Biochemist: The target is a phage head-tail adaptor: MDVAAMNVRIMFQKNEMVSDAIGNHENVWTDYYSCHATISDSQGKSSAETGAAGQTVAHPDISFTVRFCRKAKAVDTTGFRILWDGGIYDILKVDHLNNKKRALKFKCEKAGR

The starting nanobody, numbered sequentially along its chain, is: QVQLQESGGGLVQPGGSLRLSCAASGFTLSRNVMYWVRQAPEKGLEWVSTISGSFGLRYYKDSVKGRFTVSRDNAKNTLYLQMNSLKPEDAAQYYCATDLGPRPDYYYYRGQGTQVTVSS

Folding the sequences together gives this model.
Amino acid sequence: MDVAAMNVRIMFQKNEMVSDAIGNHENVWTDYYSCHATISDSQGKSSAETGAAGQTVAHPDISFTVRFCRKAKAVDTTGFRILWDGGIYDILKVDHLNNKKRALKFKCEKAGR
Amino acid sequence: QVQLQESGGGLVQPGGSLRLSCAASGFTLSRNVMYWVRQAPEKGLEWVSTISGSFGLRYYKDSVKGRFTVSRDNAKNTLYLQMNSLKPEDAAQYYCATDLGPRPDYYYYRGQGTQVTVSS
Repeated sequence: MDVAAMNVRIMFQKNEMVSDAIGNHENVWTDYYSCHATISDSQGKSSAETGAAGQTVAHPDISFTVRFCRKAKAVDTTGFRILWDGGIYDILKVDHLNNKKRALKFKCEKAGR
Repeated sequence: QVQLQESGGGLVQPGGSLRLSCAASGFTLSRNVMYWVRQAPEKGLEWVSTISGSFGLRYYKDSVKGRFTVSRDNAKNTLYLQMNSLKPEDAAQYYCATDLGPRPDYYYYRGQGTQVTVSS
């Protein structure tokens, strides 16, 4: 259930297109905003996948709930990702939790590898 | 072109220390997330530590917290892993890595590695 409601430090990273000295464009994931988050697991989504050799292979769905603020409010599902604990997390949905200006919940899927 | 070169490995007794280095060229190390990973014989890659971009937020695998420290020298474009209180289970080939390539492979760019051996 709750392992003392894990409170972890995360990094929101923003995708930025930068040009190098010879005119090539590069996507760079720059650090945007770091804050503490409460982690919760999503259930049921990946239960249909079973890996080879008797292991269960699933995309772990993790949600990060953070305090509402101007910087966190600007995070969307296409231009941002979350870095935490050696993993990169794609943001699938932003949930305002029916609470104006209190918290934001980011439903995420851990990127492969 | 992107290159990563690890060094600083060696043979050490349990409880000893080593400092690994990772010299980077072809990209700015401090703008990009960087990883330390390791591989023991006949095992897959195991994540050890991460440092983020410009803010320098650091993460560690639980089994190395308090013993390992990731850091970097931006002027030298070099990443470090200070390893203290080494244990036999830390013995592995150590690699630094970054995600400048396809997103699904966090460790797309990595060097040749440097061997850490812990014997007693």

Every structure and binding outcome here is a computational prediction, not a measurement.

The first candidate puts lysine in place of Arg103, which salt-bridges target Asp90, and phenylalanine in place of Tyr106, which lies against target Gly87, Ile88 and Ala111 through Arg113. Is it an improvement?

Structural biologist: No, a large predicted regression. No reliable pose emerges. Phenylalanine lacks the hydroxyl that probably supplies Tyr106's hydrogen bonds to the target's Ile88 and Ala111 backbone, but either edit could be responsible.

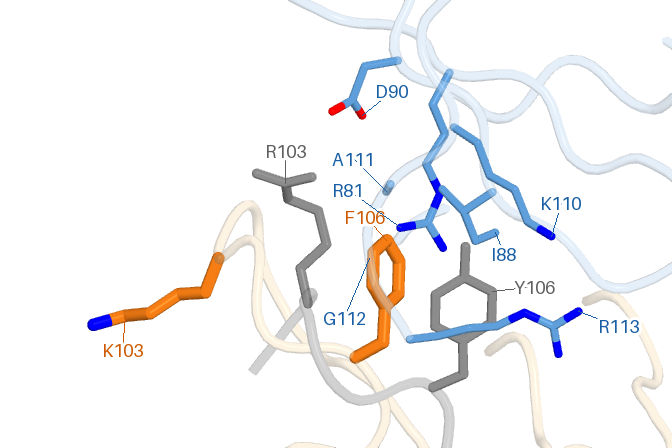
Phenylalanine in place of Tyr106 and lysine in place of Arg103, old side chains gray and new orange, with target Ile88, Asp90 and Ala111 in blue. In every panel, a dashed line is a polar contact in that particular model; the text counts only contacts that most of the models share.

Biochemist: Binder Val33 touches target Leu83, and binder Phe55 covers target Met11, Asp31 and Ser34. Do leucine in place of Val33 and tyrosine in place of Phe55 strengthen the hold?

Structural biologist: No, predicted binding gets much weaker. The binder cannot be placed confidently; added bulk at either position may crowd the interface.

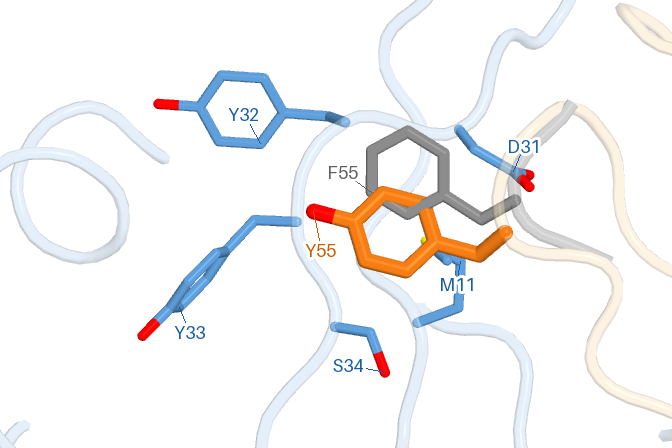
Tyrosine in place of Phe55, with target Met11, Asp31 and Ser34.

Biochemist: Binder Ser54 hydrogen-bonds through its backbone to target Asp31. Is aspartate in place of Ser54 worth keeping, alongside lysine in place of the salt-bridging Arg103?

Structural biologist: No, computed binding declines. Asp54 keeps the backbone bond, but Lys103 finds no lasting partner, and binder Tyr59 and Tyr106 lose hydrogen bonds to the target backbone. The missing salt bridge or repulsion from target Asp31 could contribute.

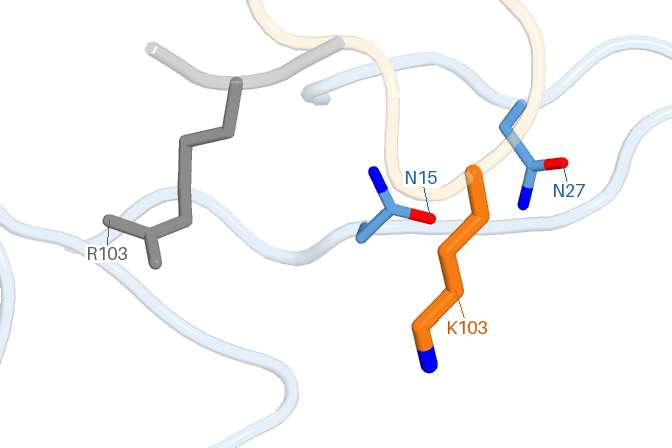
Lysine in place of Arg103, the old binder laid onto the new pose, with target Asn15 and Asn27.

Biochemist: Binder Leu57 touches target Arg9 and Met11. Binder Tyr59 rests on target Leu83, Trp84 and Asp85, hydrogen-bonding to the backbone of Arg9 and Leu83. Do isoleucine in place of Leu57 and arginine in place of Tyr59 damage the interface?

Structural biologist: Yes, binding is expected to suffer badly. There is no convincing pose. Flexible, charged arginine may be a poor substitute for a ring that both packs and positions a hydroxyl, though its effect isn't isolated.

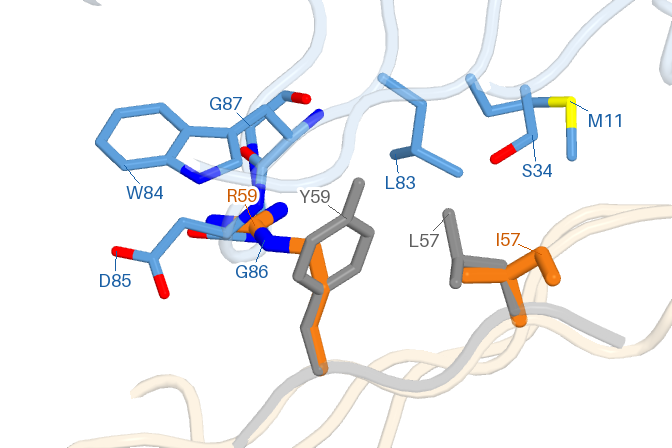
Arginine in place of Tyr59 and isoleucine in place of Leu57, laid onto the earlier pose, with target Met11, Leu83 and Trp84.

Biochemist: Take lysine in place of Ser54, beside target Asp31, and glycine in place of Pro104, which grazes target Gly112 and Arg113. How does that stack up against the parent sequence?

Structural biologist: Far behind it in the predictions. Lys54 retains the backbone bond, Gly104 has no stable contact, and binder Tyr106 loses its bond to target Ala111. Glycine may loosen the CDR3 loop, or lysine may fit poorly.

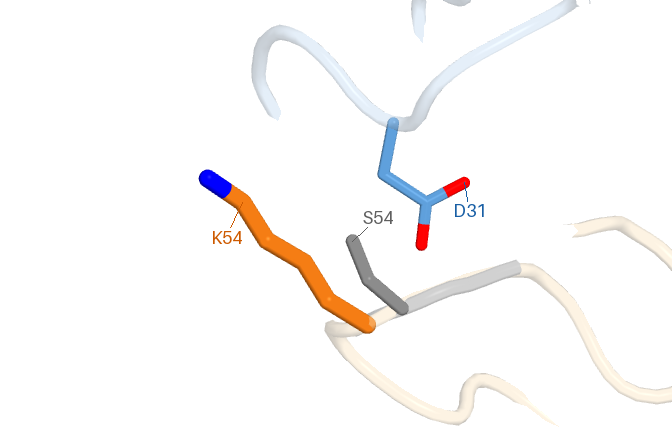
Lysine in place of Ser54, with target Asp31.

Biochemist: Quick check on lysine in place of Arg31, which brushes target Val28 and Trp29, with arginine in place of Tyr59, over target Leu83 through Asp85: gain, loss, or wash?

Structural biologist: A large predicted loss, without a dependable pose. Arg59 is common to two such results, which casts suspicion on removing that tyrosine.

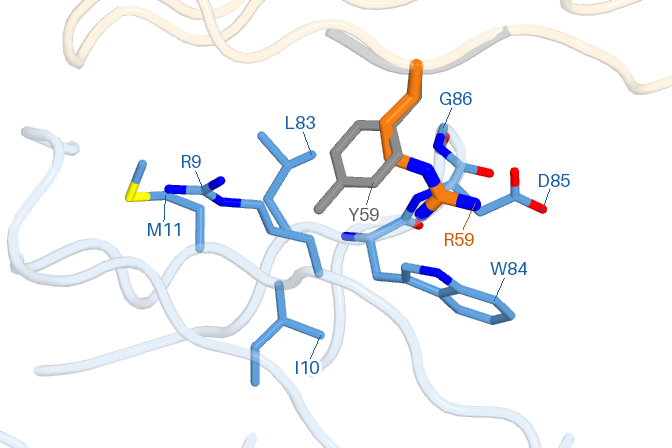
Arginine in place of Tyr59, laid onto the earlier pose, with target Arg9, Leu83 and Asp85.

Biochemist: Is leucine in place of Val33, against target Leu83, an improvement when paired with arginine in place of Ser54, by target Asp31?

Structural biologist: No, a steep computed regression. The binder's placement is uncertain. Both Leu33 candidates fare badly, suggesting limited room there, although arginine also adds bulk and charge.

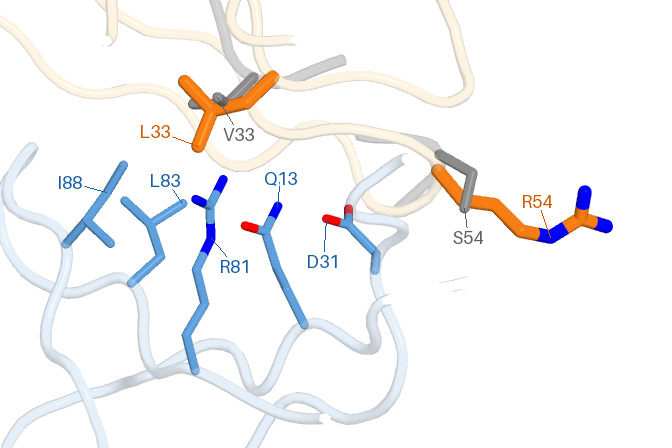
Leucine in place of Val33 and arginine in place of Ser54, with target Gln13, Asp31 and Leu83.

Biochemist: Binder Tyr35 skims target Gly86 and Ile88, while binder Tyr106 bonds to target Ile88 and Ala111. Do leucine in place of Tyr35 and phenylalanine in place of Tyr106 strengthen the hold?

Structural biologist: No, predicted binding stays roughly where it is, so the starting design remains the parent sequence. Leu35 makes no steady contact, Phe106 touches target Gly112, and binder Asp99 now meets target Ile88. Tyr106's hydroxyl therefore seems dispensable here.

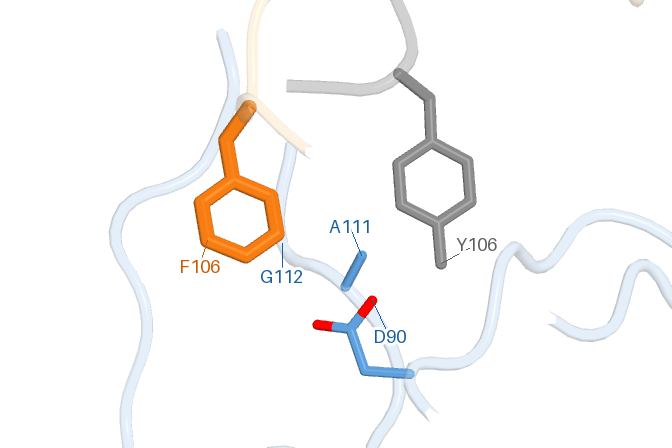
Phenylalanine in place of Tyr106, the old binder laid onto the new pose, with target Asp90, Ala111 and Gly112.

Biochemist: Consider lysine in place of Arg31, near target Val28 and Trp29, and threonine in place of Val33, on target Leu83. Are they worth keeping?

Structural biologist: Yes, modelled binding improves, and both enter the parent sequence. Lys31 only grazes target Trp29, while Thr33 hydrogen-bonds to target Gln13. Threonine offers a hydroxyl at about valine's size, a plausible benefit, though the edits come together.

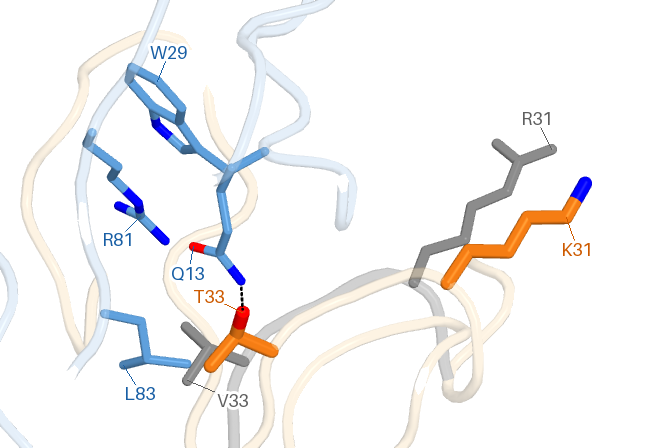
Threonine in place of Val33 and lysine in place of Arg31, with target Gln13, Trp29 and Leu83.

Biochemist: Does the interface suffer with isoleucine in place of Phe55, on target Met11, Asp31 and Ser34, and threonine in place of Tyr59, bonded to target Arg9 and Leu83?

Structural biologist: Yes, severely, by prediction. No trustworthy pose results. Two aromatic rings give way to shorter, branched side chains that probably cannot span the same surface.

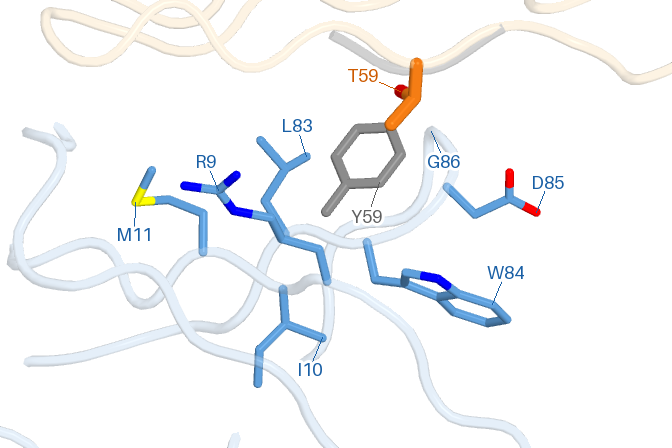
Threonine in place of Tyr59, laid onto the earlier pose, with target Arg9, Leu83 and Trp84.

Biochemist: Binder Thr50 sits against target Leu83, and binder Pro104 now brushes target Asn27. How do glutamine in place of Thr50 and leucine in place of Pro104 compare with the parent sequence?

Structural biologist: Far behind it on computed binding, with no settled pose. Glutamine may be too long beside target Leu83, or leucine may disturb CDR3.

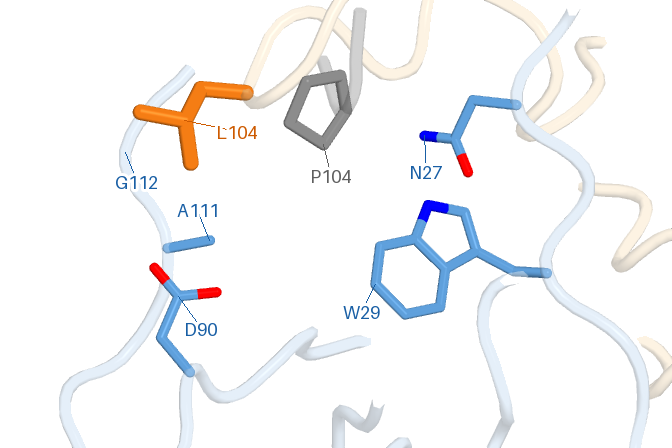
Leucine in place of Pro104, laid onto the earlier pose, with target Asn27, Trp29 and Ala111.

Biochemist: Now methionine in place of Phe55, over target Met11, Asp31 and Ser34, and lysine in place of Leu100, which scarcely reaches target Glu26, Asn27 and Val28. Gain, loss, or wash?

Structural biologist: A predicted gain, and both are carried forward. Met55 fits against target Met11, Asp31 and Tyr32, preserving the backbone bond to Asp31. Lys100 salt-bridges target Glu26 and bonds to the Asn27 backbone. Binder Gly101 loses its own bond to that backbone, while binder Thr33 gains contact with target Leu83. Charge pairing and flexible hydrophobic packing may both help.

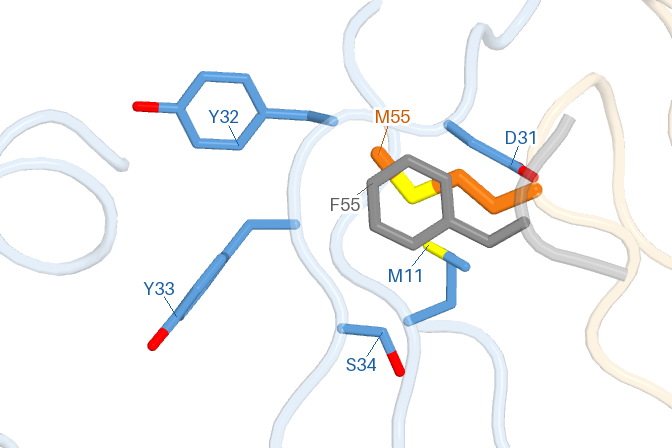
Methionine in place of Phe55, with target Met11, Asp31 and Tyr32.

Biochemist: Is there an improvement with arginine in place of Lys100, the partner of target Glu26, and glycine in place of Pro104, now against target Ile88 and Ala111?

Structural biologist: No, predicted binding is neither better nor worse, and neither edit is kept. Arg100 preserves the salt bridge and touches target Val28, while Gly104 makes only glancing contacts. Binder Tyr109 engages target Glu26, and binder Gly101 switches its bond from target Trp29 to Asn27. Either positive side chain seems to serve.

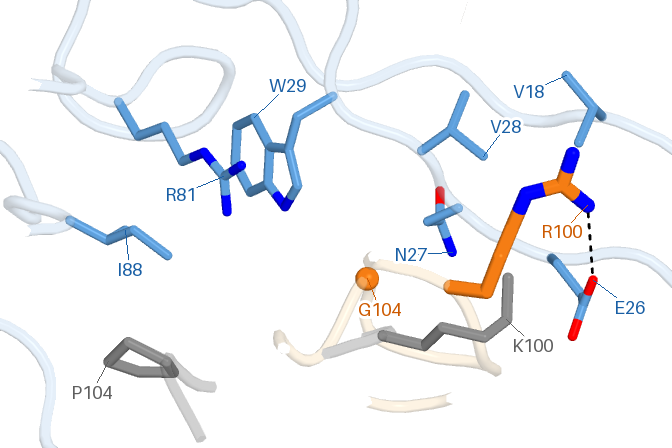
Arginine in place of Lys100 and glycine in place of Pro104, with target Glu26, Asn27 and Trp29.

Biochemist: Binder Thr33 contacts target Gln13 and Leu83, whereas binder Arg103 currently has no consistent partner. Are serine in place of Thr33 and glycine in place of Arg103 worth adopting?

Structural biologist: No, expected binding declines sharply, and no clear pose remains. Serine lacks a methyl group that may pack against target Leu83, and glycine could make CDR3 too flexible.

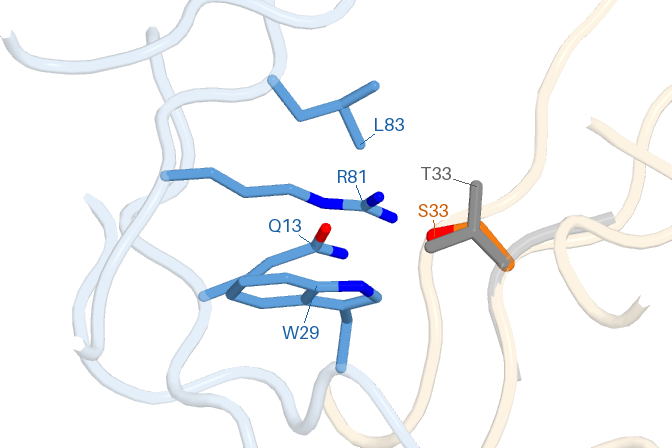
Serine in place of Thr33, laid onto the earlier pose, with target Gln13 and Leu83.

Biochemist: Is there damage from isoleucine in place of Asn32, which grazes target Glu26 and Val28, with histidine in place of Tyr59, bonded to target Arg9 and Leu83?

Structural biologist: Yes, predicted binding suffers. Ile32 only skims target Val28. His59 keeps target Arg9, Trp84 and Asp85 but loses Leu83 altogether. The smaller ring may do only part of tyrosine's job, despite extra packing elsewhere in CDR2, though Ile32 could also contribute.

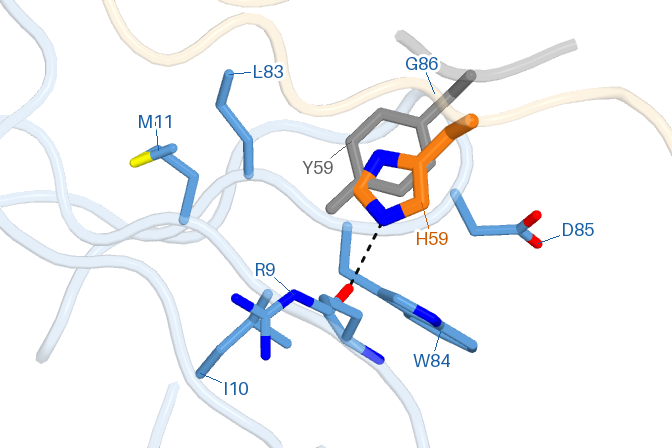
Histidine in place of Tyr59, with target Arg9, Leu83, Trp84 and Asp85.

Biochemist: Binder Gly101 bonds through its backbone to target Trp29, and binder Pro102 lightly touches target Asn27 and Trp29. How do isoleucine in place of Gly101 and glutamate in place of Pro102 stack up?

Structural biologist: Far behind the parent sequence, as modelled, with no credible pose. Glycine permits unusual backbone angles and proline restricts them, so the pair may shape a turn that these edits disrupt.

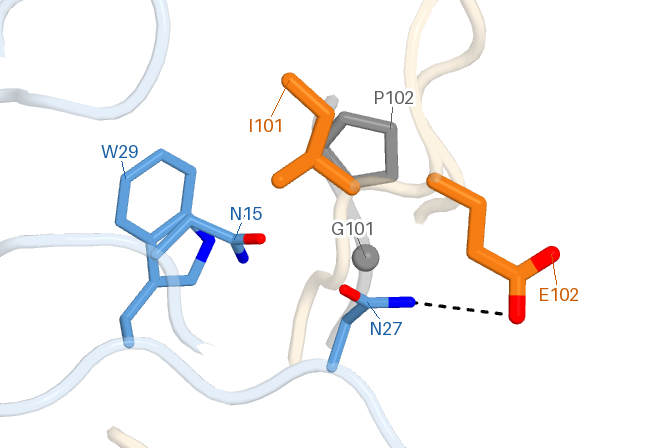
Isoleucine in place of Gly101 and glutamate in place of Pro102, with target Asn15, Asn27 and Trp29.

Biochemist: Take arginine in place of Lys31, now bonded to the target's Ser19 backbone, and valine in place of Thr33, which contacts target Gln13 and Leu83. Gain, loss, or wash?

Structural biologist: A predicted wash, so the parent sequence stands. Both hydrogen bonds disappear, as does binder Gly101's to target Trp29, but Val33 still touches target Leu83. New contacts from binder Tyr35, Thr50 and Tyr59 may compensate. Thr33's hydroxyl looks optional in this background.

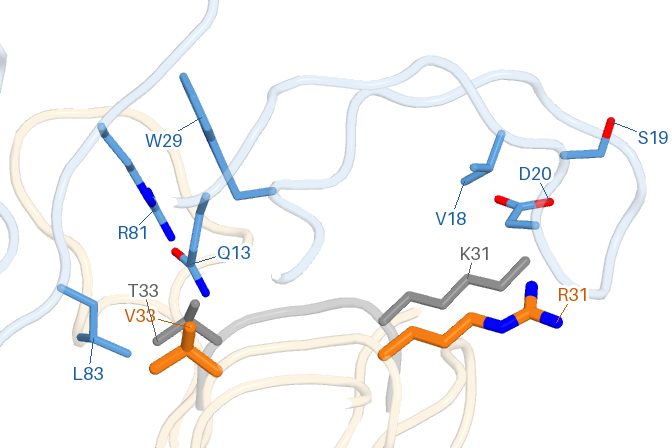
Valine in place of Thr33 and arginine in place of Lys31, with target Gln13, Ser19 and Leu83.

Biochemist: Binder Ser54 bonds to target Asp31, and binder Asp99 salt-bridges target Arg81. Do threonine in place of Ser54 and tyrosine in place of Asp99 represent an improvement?

Structural biologist: Yes, a predicted improvement, and both are kept. Thr54 maintains the backbone bond, while Tyr99 trades the salt bridge for packing against target Ile88. Binder Tyr35, Thr50 and Tyr59 gain contacts with target Gly86, Asp85 and Arg9, respectively. Covering hydrophobic surface may outweigh the charge pair, though neither edit is tested alone.

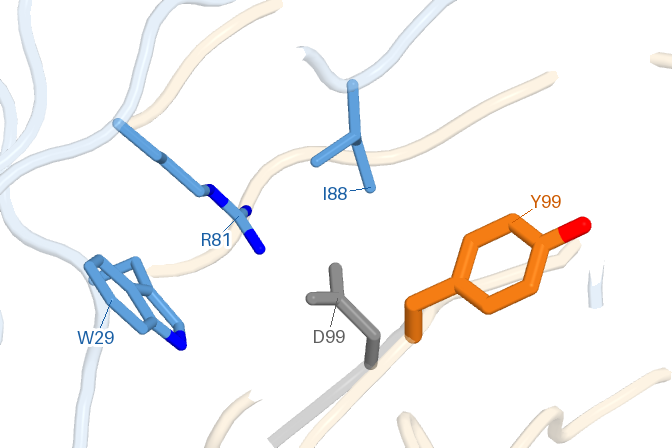
Tyrosine in place of Asp99, with target Trp29, Arg81 and Ile88.

Biochemist: Which design is best overall?

Structural biologist: That candidate, which has a confidently modelled interface and is predicted to bind far better than the start: QVQLQESGGGLVQPGGSLRLSCAASGFTLSKNTMYWVRQAPEKGLEWVSTISGTMGLRYYKDSVKGRFTVSRDNAKNTLYLQMNSLKPEDAAQYYCATYKGPRPDYYYYRGQGTQVTVSS

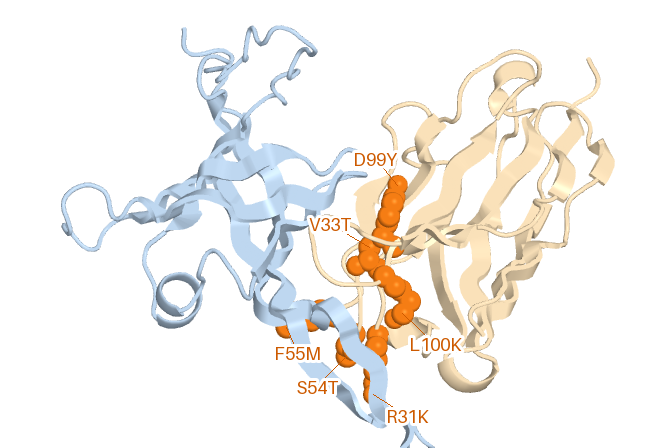
The final complex, target pale blue and binder pale orange, with side chains that differ from the start as orange spheres.

Biochemist: What does this target want from a binder?

Structural biologist: The predictions favor a CDR2 whose residues 52 to 55 hydrogen-bond to target Asp31, with a small neutral side chain at 54 and hydrophobic Met55 and Leu57 over target Met11. They favor binder Tyr59 linking the target's Arg9 and Leu83 backbone, compact threonine or valine at 33 and Thr50 against target Leu83, and binder Trp47 against target Asp85 and Gly86.

In CDR3, they favor Tyr99 on target Ile88, a positive charge at 100 for target Glu26, and an intact Gly101 and Pro102, with binder Arg103 and Tyr106 around target Asp90.

They disfavor candidates that replace binder Tyr59 or Arg103, put a charge at 54, or carry leucine or serine at 33, although each warning rests on paired edits.